The target is dihydroneopterin aldolase from Gammaproteobacteria.

Target sequence: MMDILFIDRLTVMAYIGINDWEKNCLQKLIFDLQLSCNTEFFEDHQSVVSYIDYTHVNQVILSLVSQKHFYLIEDVANLIANTLIEKFCIYWVRVKVNKPGAIHNACNVGICVERKNKTLLKSLKKS

Starting antibody Fv, numbered sequentially along each chain: VH: EVTLKESGPALVKPTQTLTLTCTFSGFSRRTSRRASGWIRQPPGKALEWLANILTSVLKNYNPSLKNRLTISKDTSKNQVVLTMTNMDPVDTATYYCARARFLAFDVWGQGTMVTVSS VL: DIQMTQSPSSLSASVGDRVTITCLASEDITIFLAWYQQKPGKAPKLLIYAASFLQSGVPSRFSGSGSGTDYTLTISSLQPEDFATYYCQQYNAYPFTFGGGTKVEIK

A model of the two together, with the target as the first chain:
Amino acid sequence: MMDILFIDRLTVMAYIGINDWEKNCLQKLIFDLQLSCNTEFFEDHQSVVSYIDYTHVNQVILSLVSQKHFYLIEDVANLIANTLIEKFCIYWVRVKVNKPGAIHNACNVGICVERKNKTLLKSLKKS
Amino acid sequence: EVTLKESGPALVKPTQTLTLTCTFSGFSRRTSRRASGWIRQPPGKALEWLANILTSVLKNYNPSLKNRLTISKDTSKNQVVLTMTNMDPVDTATYYCARARFLAFDVWGQGTMVTVSS
Amino acid sequence: DIQMTQSPSSLSASVGDRVTITCLASEDITIFLAWYQQKPGKAPKLLIYAASFLQSGVPSRFSGSGSGTDYTLTISSLQPEDFATYYCQQYNAYPFTFGGGTKVEIK
């Protein structure tokens, strides 16, 4: 059974983009996250949604995004998604990254990536 | 607060199988479901990661010890068990179990010294 | 396997000194590095995770920094109880690997 935790409009200032002016200018990135939360093993008779430390998720995203200059928002999105799957042992994630003002004639440009832990998802189907 | 304690034999003969048990105590309901792992340290030497278990199905092993290690979890007893086959004197070490948070090992057992000799 | 090269292997310093220990990864480990303190006859204790996050209960004189391949543990004002061996560990990729350790001796 899979419930979804939402973290909407997580805002981070970052060095991002391929243009020369972007190397010294912080830009806003806006993240929308969907994380599977599920109970795997509990001691009592009641099902309890898996604890996801969303404060820690926020801290890690800030650290990842701030570690270096990224050229493409796709790279940022994939890094965050892979980290959530691998380090937080999450079954499924969807990460949307928005870069407001990235295209002069558009309000917003973004990418949405989706990742799953195939091993964990197989175990859910069998049990 | 969570504490971990390793249990198992202090002396093992070469070729025998070592079974170590890590028992969690003082836990909350959520801590019994956290990832855990095993690390060893030969006398006077650096730490060596052996294995972790993230869920009952997601397990990872040090490939240098491939096919010798088995890790399992018994949540009804709050235990994680490591089995290591074909023991050799070079495997003489202190063996630690540890709980992982964000895959870093935030709580360690006191360790158990295992000597492999005839 | 990702090799972790820790330097120096040992050092001596006086109480109150600023101590810096470095850890170099053989490939990019992003930020997934932990620092442990181990006193003789005791289990390791987690100090820093994710390169820079201080574990609860660890004195603020400990700090970590770095990303990519180069990482540093700093003790801003060395205390007598900081006599120990310090290990870095990458947990970016399996197998997880430790540095060789840095023994810190108080003069």

All structures here are computer models, and the effects on binding are predicted from them rather than measured.

## Trial 1: VH 33 and 102, VL 32

What is the verdict on asparagine in place of VH Arg33, leucine in place of VH Phe102 and tryptophan in place of VL Phe32?

Result: Predicted to be beneficial. This variant replaces the starting design as the baseline.

VL Trp32 keeps the old ring's contacts with target Thr83 and Lys87 and trades Leu64 for Val60. VH Leu102 rests against target His56 and Phe88, as phenylalanine does. VH Arg33 grazes target Glu40 and Phe42, whereas asparagine finds no lasting partner. VL Tyr49 also gains a hydrogen bond to target His56. No single replacement can take the credit.

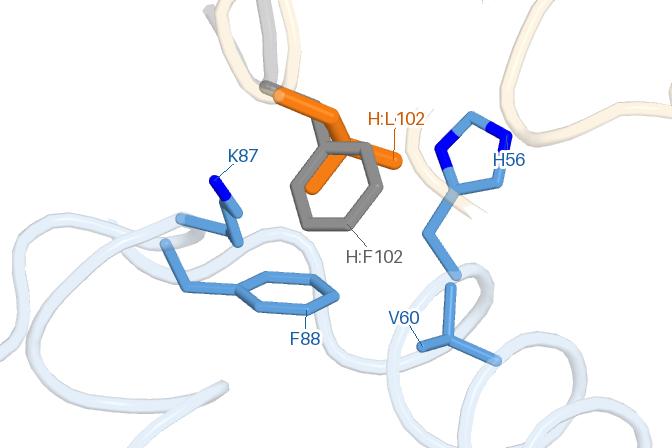
Leucine in place of VH Phe102 near target His56 and Phe88, with the old side chain gray, the new one orange and target residues blue. Throughout, dashed lines are the polar contacts of just the one model drawn; the description keeps to bonds found in a majority of the models.

## Trial 2: VH 55 and 102, VL 53

Are methionine in place of VH Thr55, tryptophan in place of VH Leu102 and serine in place of VL Phe53 predicted to strengthen or weaken binding?

Result: Predicted to weaken it, so the baseline stays.

VH Met55 adds target Phe41 and Cys89 to threonine's contact with Leu120, and VH Trp102 newly reaches target Asp53. However, VL Phe53 covers target Gln59, Val60 and Ser63, a patch that serine only skims, and the binder shifts. Losing that ring may outweigh the gains.

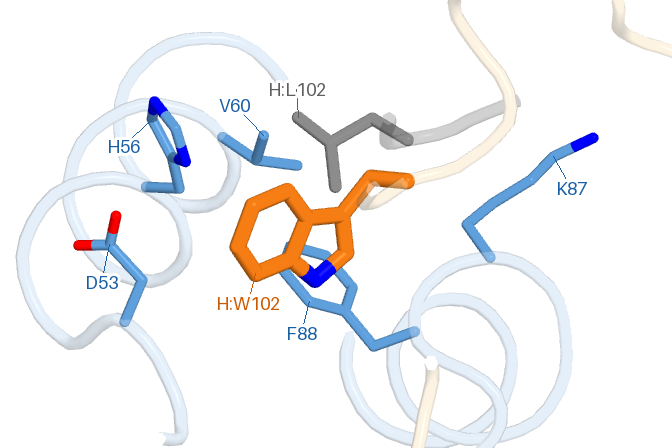
Tryptophan in place of VH Leu102, near target Asp53, His56 and Phe88.

## Trial 3: VH 101

Does the variant with isoleucine in place of VH Arg101 lose affinity?

Result: No, it gains greatly in predicted affinity and becomes the baseline.

In CDR-H3, arginine's salt bridge to target Asp53 gives way to isoleucine lying against target His56. VL Asn92 also loses its backbone hydrogen bond to target Lys87. Charged groups pay a price for shedding water, so nonpolar contact with the histidine ring may be worth more here than the ion pair.

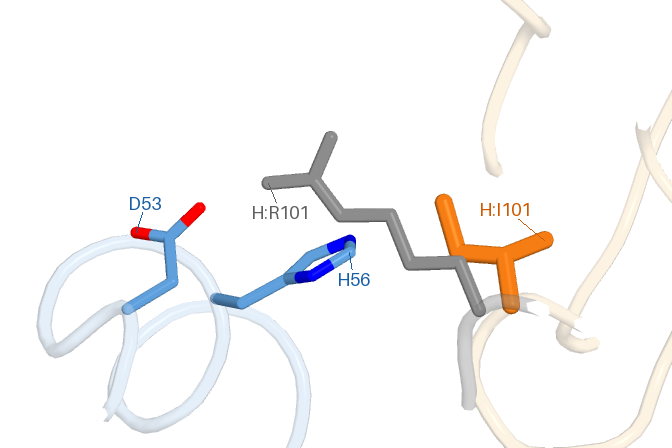
Isoleucine in place of VH Arg101, near target Asp53 and His56.

## Trial 4: VH 102 and 103, VL 49

With glutamine in place of VH Leu102, glutamate in place of VH Leu103 and histidine in place of VL Tyr49, is the binder stronger or weaker than the baseline?

Result: Predicted to be much weaker, and the replacements are dropped.

VH Gln102 hydrogen-bonds to target His56, VH Glu103 forms a salt bridge with target Lys87, and VL His49 preserves tyrosine's contacts. Yet the binder moves, and the contact between VH Ile101 and target His56 is among those lost. The leucines probably suit the rings and lysine stem of this patch better than polar groups do.

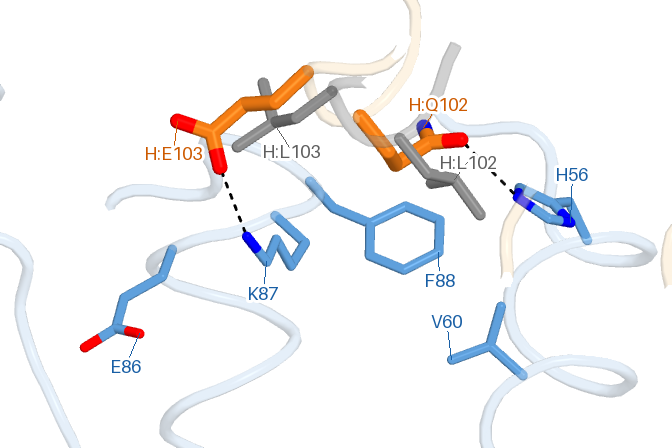
Glutamine in place of VH Leu102 and glutamate in place of VH Leu103, near target His56, Lys87 and Phe88.

## Trial 5: VH 33

Suppose tryptophan stands in place of VH Asn33. Does the binder become poorer?

Result: No, it is predicted to be about as good as before. The baseline keeps asparagine.

This CDR-H1 asparagine only brushes target Val48, and tryptophan settles on no target residue, so little seems to be lost or gained.

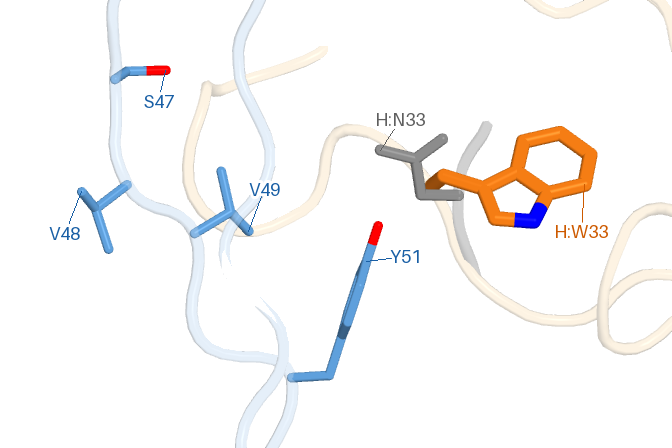
Tryptophan in place of VH Asn33, near target Val48 and Tyr51.

## Trial 6: VH 33 and 58

What is the verdict on serine in place of both VH Asn33 and VH Leu58?

Result: Neutral in the prediction, leaving the baseline unchanged.

The binder repositions, with VH Ser33 touching target Glu40 and hydrogen-bonding to Ser50. VH Leu58 leans on target Thr119 and Leu120, whereas serine scarcely reaches Thr119. A polar gain and a nonpolar loss may cancel.

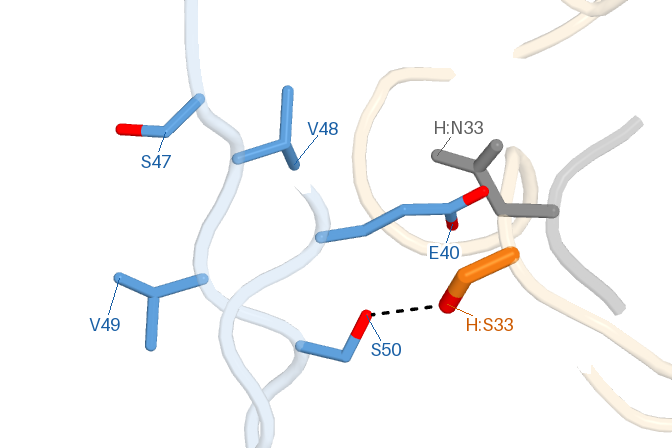
Serine in place of VH Asn33, near target Glu40 and Ser50.

## Trial 7: VH 103, VL 92

Is aspartate in place of both VH Leu103 and VL Asn92 predicted to strengthen or weaken binding?

Result: Predicted to weaken it, and neither is kept.

VH Asp103 turns leucine's packing against target Lys87 into a salt bridge, while VL 92 remains at that lysine's fringe. New contacts form with target Val48 and Glu43, but VH Thr55 and Val57 lose target Leu120 and Ser123. As in trial 4, pairing with the lysine's charge seems a poor substitute for covering its hydrocarbon stem.

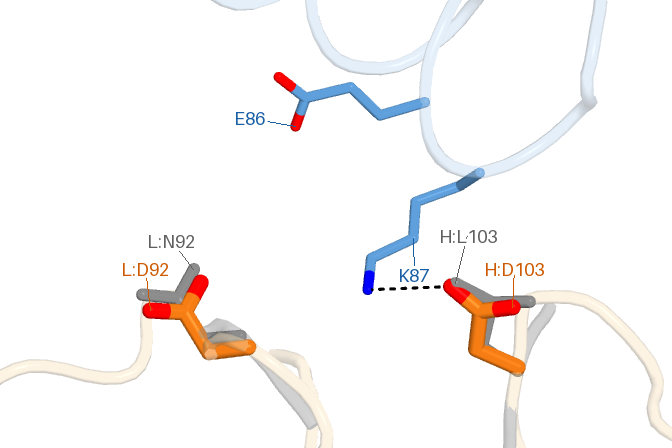
Aspartate in place of VH Leu103 and VL Asn92, near target Glu86 and Lys87.

## Trial 8: VH 33, VL 53

Does the variant with tyrosine in place of both VH Asn33 and VL Phe53 lose affinity?

Result: Yes, predicted affinity falls, and the baseline holds.

VH Tyr33 reaches target Ile52 and Phe88, and VL Tyr53 hydrogen-bonds to target Ser63 and the Gln59 backbone. But the binder shifts, and target His56 loses its contacts with VH Ile101, VL Tyr49 and VL 53. Uncovering that histidine may cost more than the new bonds return.

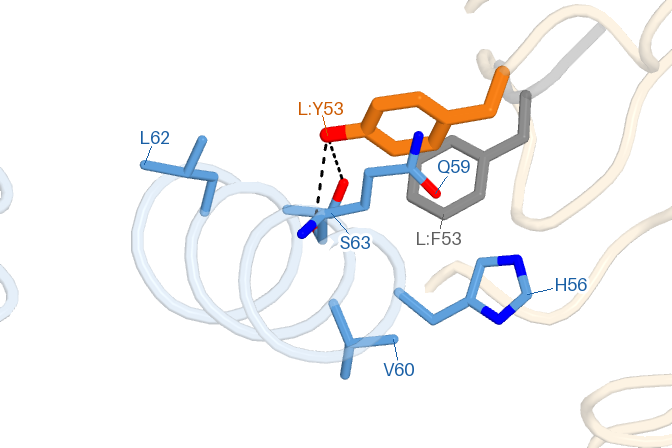
Tyrosine in place of VL Phe53, near target His56, Gln59 and Ser63.

## Trial 9: VH 54 and 55

With arginine in place of VH Leu54 and phenylalanine in place of VH Thr55, is the binder stronger or weaker?

Result: Predicted to be stronger, and both replacements join the baseline.

In CDR-H2, VH Arg54 keeps leucine's contact with target Cys89 and adds a salt bridge to Glu86 and a hydrogen bond to its backbone. Where threonine meets only target Leu120, VH Phe55 also meets Phe41, Glu43, Val48 and Cys89, apparently filling a largely nonpolar hollow. VH Ser32 and Asn33 gain hydrogen bonds to the target backbone too. Either replacement, or both, could be responsible.

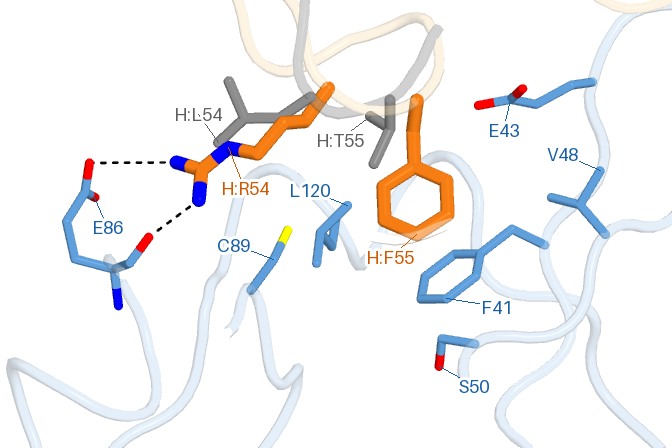
Arginine in place of VH Leu54 and phenylalanine in place of VH Thr55, near target Phe41, Glu86, Cys89 and Leu120.

## Trial 10: VH 33, 102 and 103

Suppose VH carries arginine in place of Asn33, tryptophan in place of Leu102 and aspartate in place of Leu103. Does the binder become poorer?

Result: Yes, it is predicted to be far poorer. The baseline stays.

VH Asn33 bonds to the backbone of target Tyr51 and Phe88, while arginine bonds instead to Ser50 and the Cys89 backbone. VH Trp102 trades target Lys87 for Val60, and VH Asp103 pairs with that lysine. VH Arg54 loses its salt bridge. Disturbing the fit around target Glu86 and Lys87 is a plausible cause.

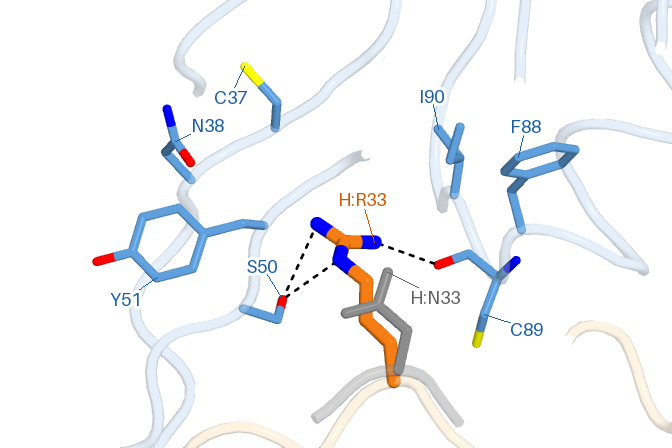
Arginine in place of VH Asn33, near target Ser50, Tyr51, Phe88 and Cys89.

## Trial 11: VH 55 and 102

What is the verdict on glycine in place of VH Phe55 and phenylalanine in place of VH Leu102?

Result: Predicted to be highly detrimental, so both are discarded.

VH Phe102 touches the same target residues as leucine. Glycine, lacking a side chain, vacates the hollow around target Phe41, Val48 and Leu120, and the hydrogen bonds from VH Ser32 and Asn33 disappear. The missing ring at VH 55 is the likelier cause.

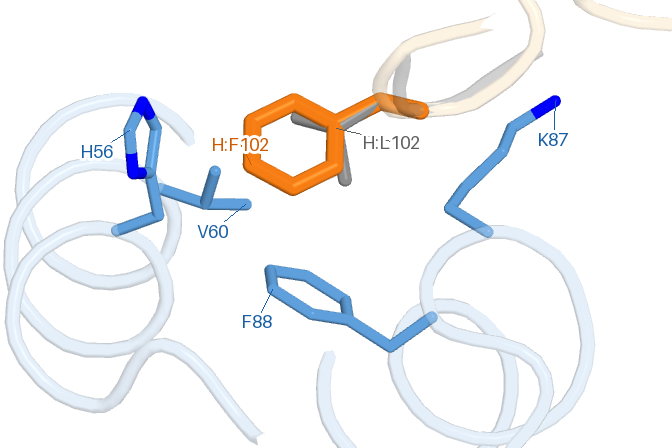
Phenylalanine in place of VH Leu102, near target His56, Lys87 and Phe88.

## Trial 12: VH 54 and 103, VL 31

Are isoleucine in place of VH Arg54, tyrosine in place of VH Leu103 and asparagine in place of VL Ile31 predicted to strengthen or weaken binding?

Result: Predicted to weaken it sharply. None is carried forward.

VH Ile54 still touches target Cys89 but cannot make arginine's bonds to Glu86, although VH Tyr103 now bonds to that glutamate's backbone. VL Asn31 exchanges contact with target Leu64 and Gln67 for a hydrogen bond to Ser63. The lost salt bridge and lost nonpolar cover may both matter.

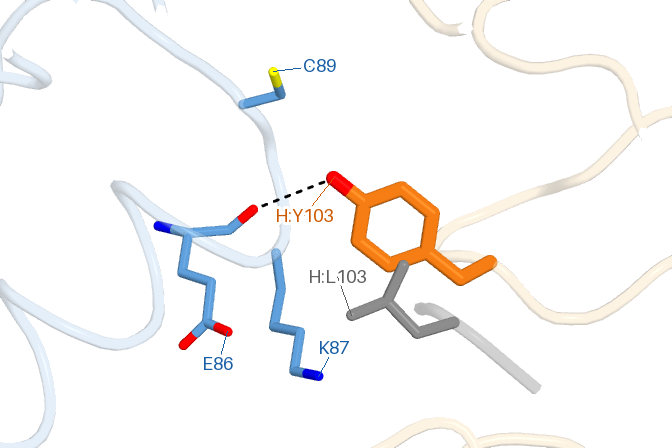
Tyrosine in place of VH Leu103, near target Glu86 and Lys87.

## Trial 13: VH 55, VL 31

Does the variant with arginine in place of VH Phe55 and aspartate in place of VL Ile31 lose affinity?

Result: Yes, predicted affinity drops steeply, and the baseline stands.

VH Arg55 hydrogen-bonds to target Tyr91 and the Cys89 backbone but gives up Phe41, Glu43 and Val48. VL Asp31 leaves target Leu64 and Gln67 for a salt bridge with Lys68. Both put charge where a hydrophobic side chain seems to fit better.

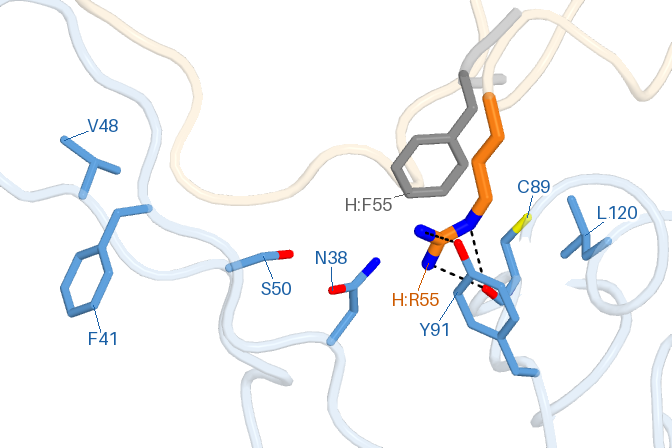
Arginine in place of VH Phe55, near target Phe41, Cys89, Tyr91 and Leu120.

## Trial 14: VH 56, VL 49

With isoleucine in place of VH Ser56 and phenylalanine in place of VL Tyr49, is the binder stronger or weaker?

Result: Neither; predicted binding is about equal, and the baseline is retained.

VH 56 bonds to target Glu43 through its backbone, which isoleucine can also do. The framework residue VL Phe49 loses the hydrogen bond to target His56 but stays against it, and VL Phe53 slips off target Ser63. The ring at VL 49 appears to matter more than its hydroxyl.

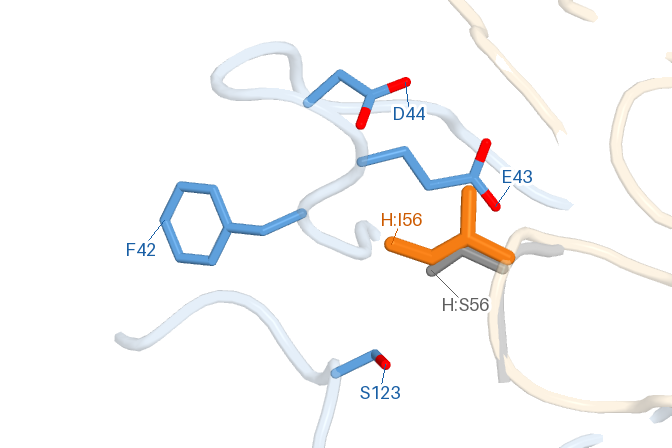
Isoleucine in place of VH Ser56, near target Glu43 and Asp44.

## Trial 15: VH 33, VL 32

Suppose leucine stands in place of VH Asn33 and threonine in place of VL Trp32. Does the binder become poorer?

Result: Yes, far poorer in the prediction, and neither is adopted.

The variant cannot be placed reliably on the target, so its contacts offer no explanation. Leucine's side chain cannot form hydrogen bonds, and threonine is probably too small to span target Val60, Leu64, Thr83 and Lys87 as tryptophan does.

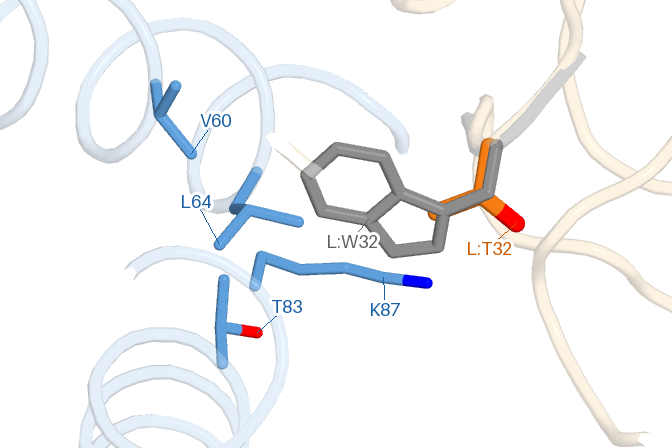
Threonine in place of VL Trp32, overlaid on the baseline's pose near target Val60, Leu64, Thr83 and Lys87.

## What the target wants

The best design overall combines the replacements of trials 1, 3 and 9 and is predicted to bind far better than the start, with a confidently modelled interface.

Final sequence: VH: EVTLKESGPALVKPTQTLTLTCTFSGFSRRTSNRASGWIRQPPGKALEWLANIRFSVLKNYNPSLKNRLTISKDTSKNQVVLTMTNMDPVDTATYYCARAILLAFDVWGQGTMVTVSS VL: DIQMTQSPSSLSASVGDRVTITCLASEDITIWLAWYQQKPGKAPKLLIYAASFLQSGVPSRFSGSGSGTDYTLTISSLQPEDFATYYCQQYNAYPFTFGGGTKVEIK

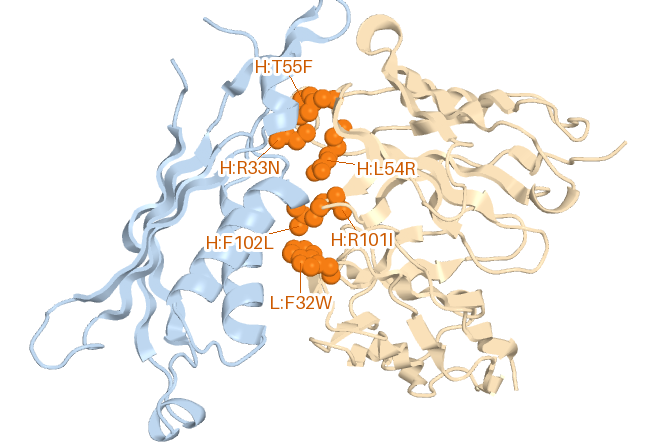
The final complex, with the target pale blue, the binder pale orange and side chains that differ from the start as orange spheres.

The predictions favor aliphatic side chains at VH 101 to 103, covering target His56, Lys87 and Phe88. Isoleucine at VH 101 is the only gain traced to a single replacement, so the other preferences are inferences. They include phenylalanine at VH 55 among target Phe41, Val48 and Leu120, arginine at VH 54 beside target Glu86, and asparagine at VH 33 bonding to the target backbone. Along the target helix from His56 to Gln67, the favored VL residues are Ile31, Trp32, Phe53 and an aromatic ring at 49.

The predictions argue against shrinking VH Phe55, VL Trp32 or VL Phe53, and against tryptophan at VH 102. Above all, they disfavor trading hydrophobic contact for charge at VH 55, VH 103 or VL 31, even when a new salt bridge or hydrogen bond forms.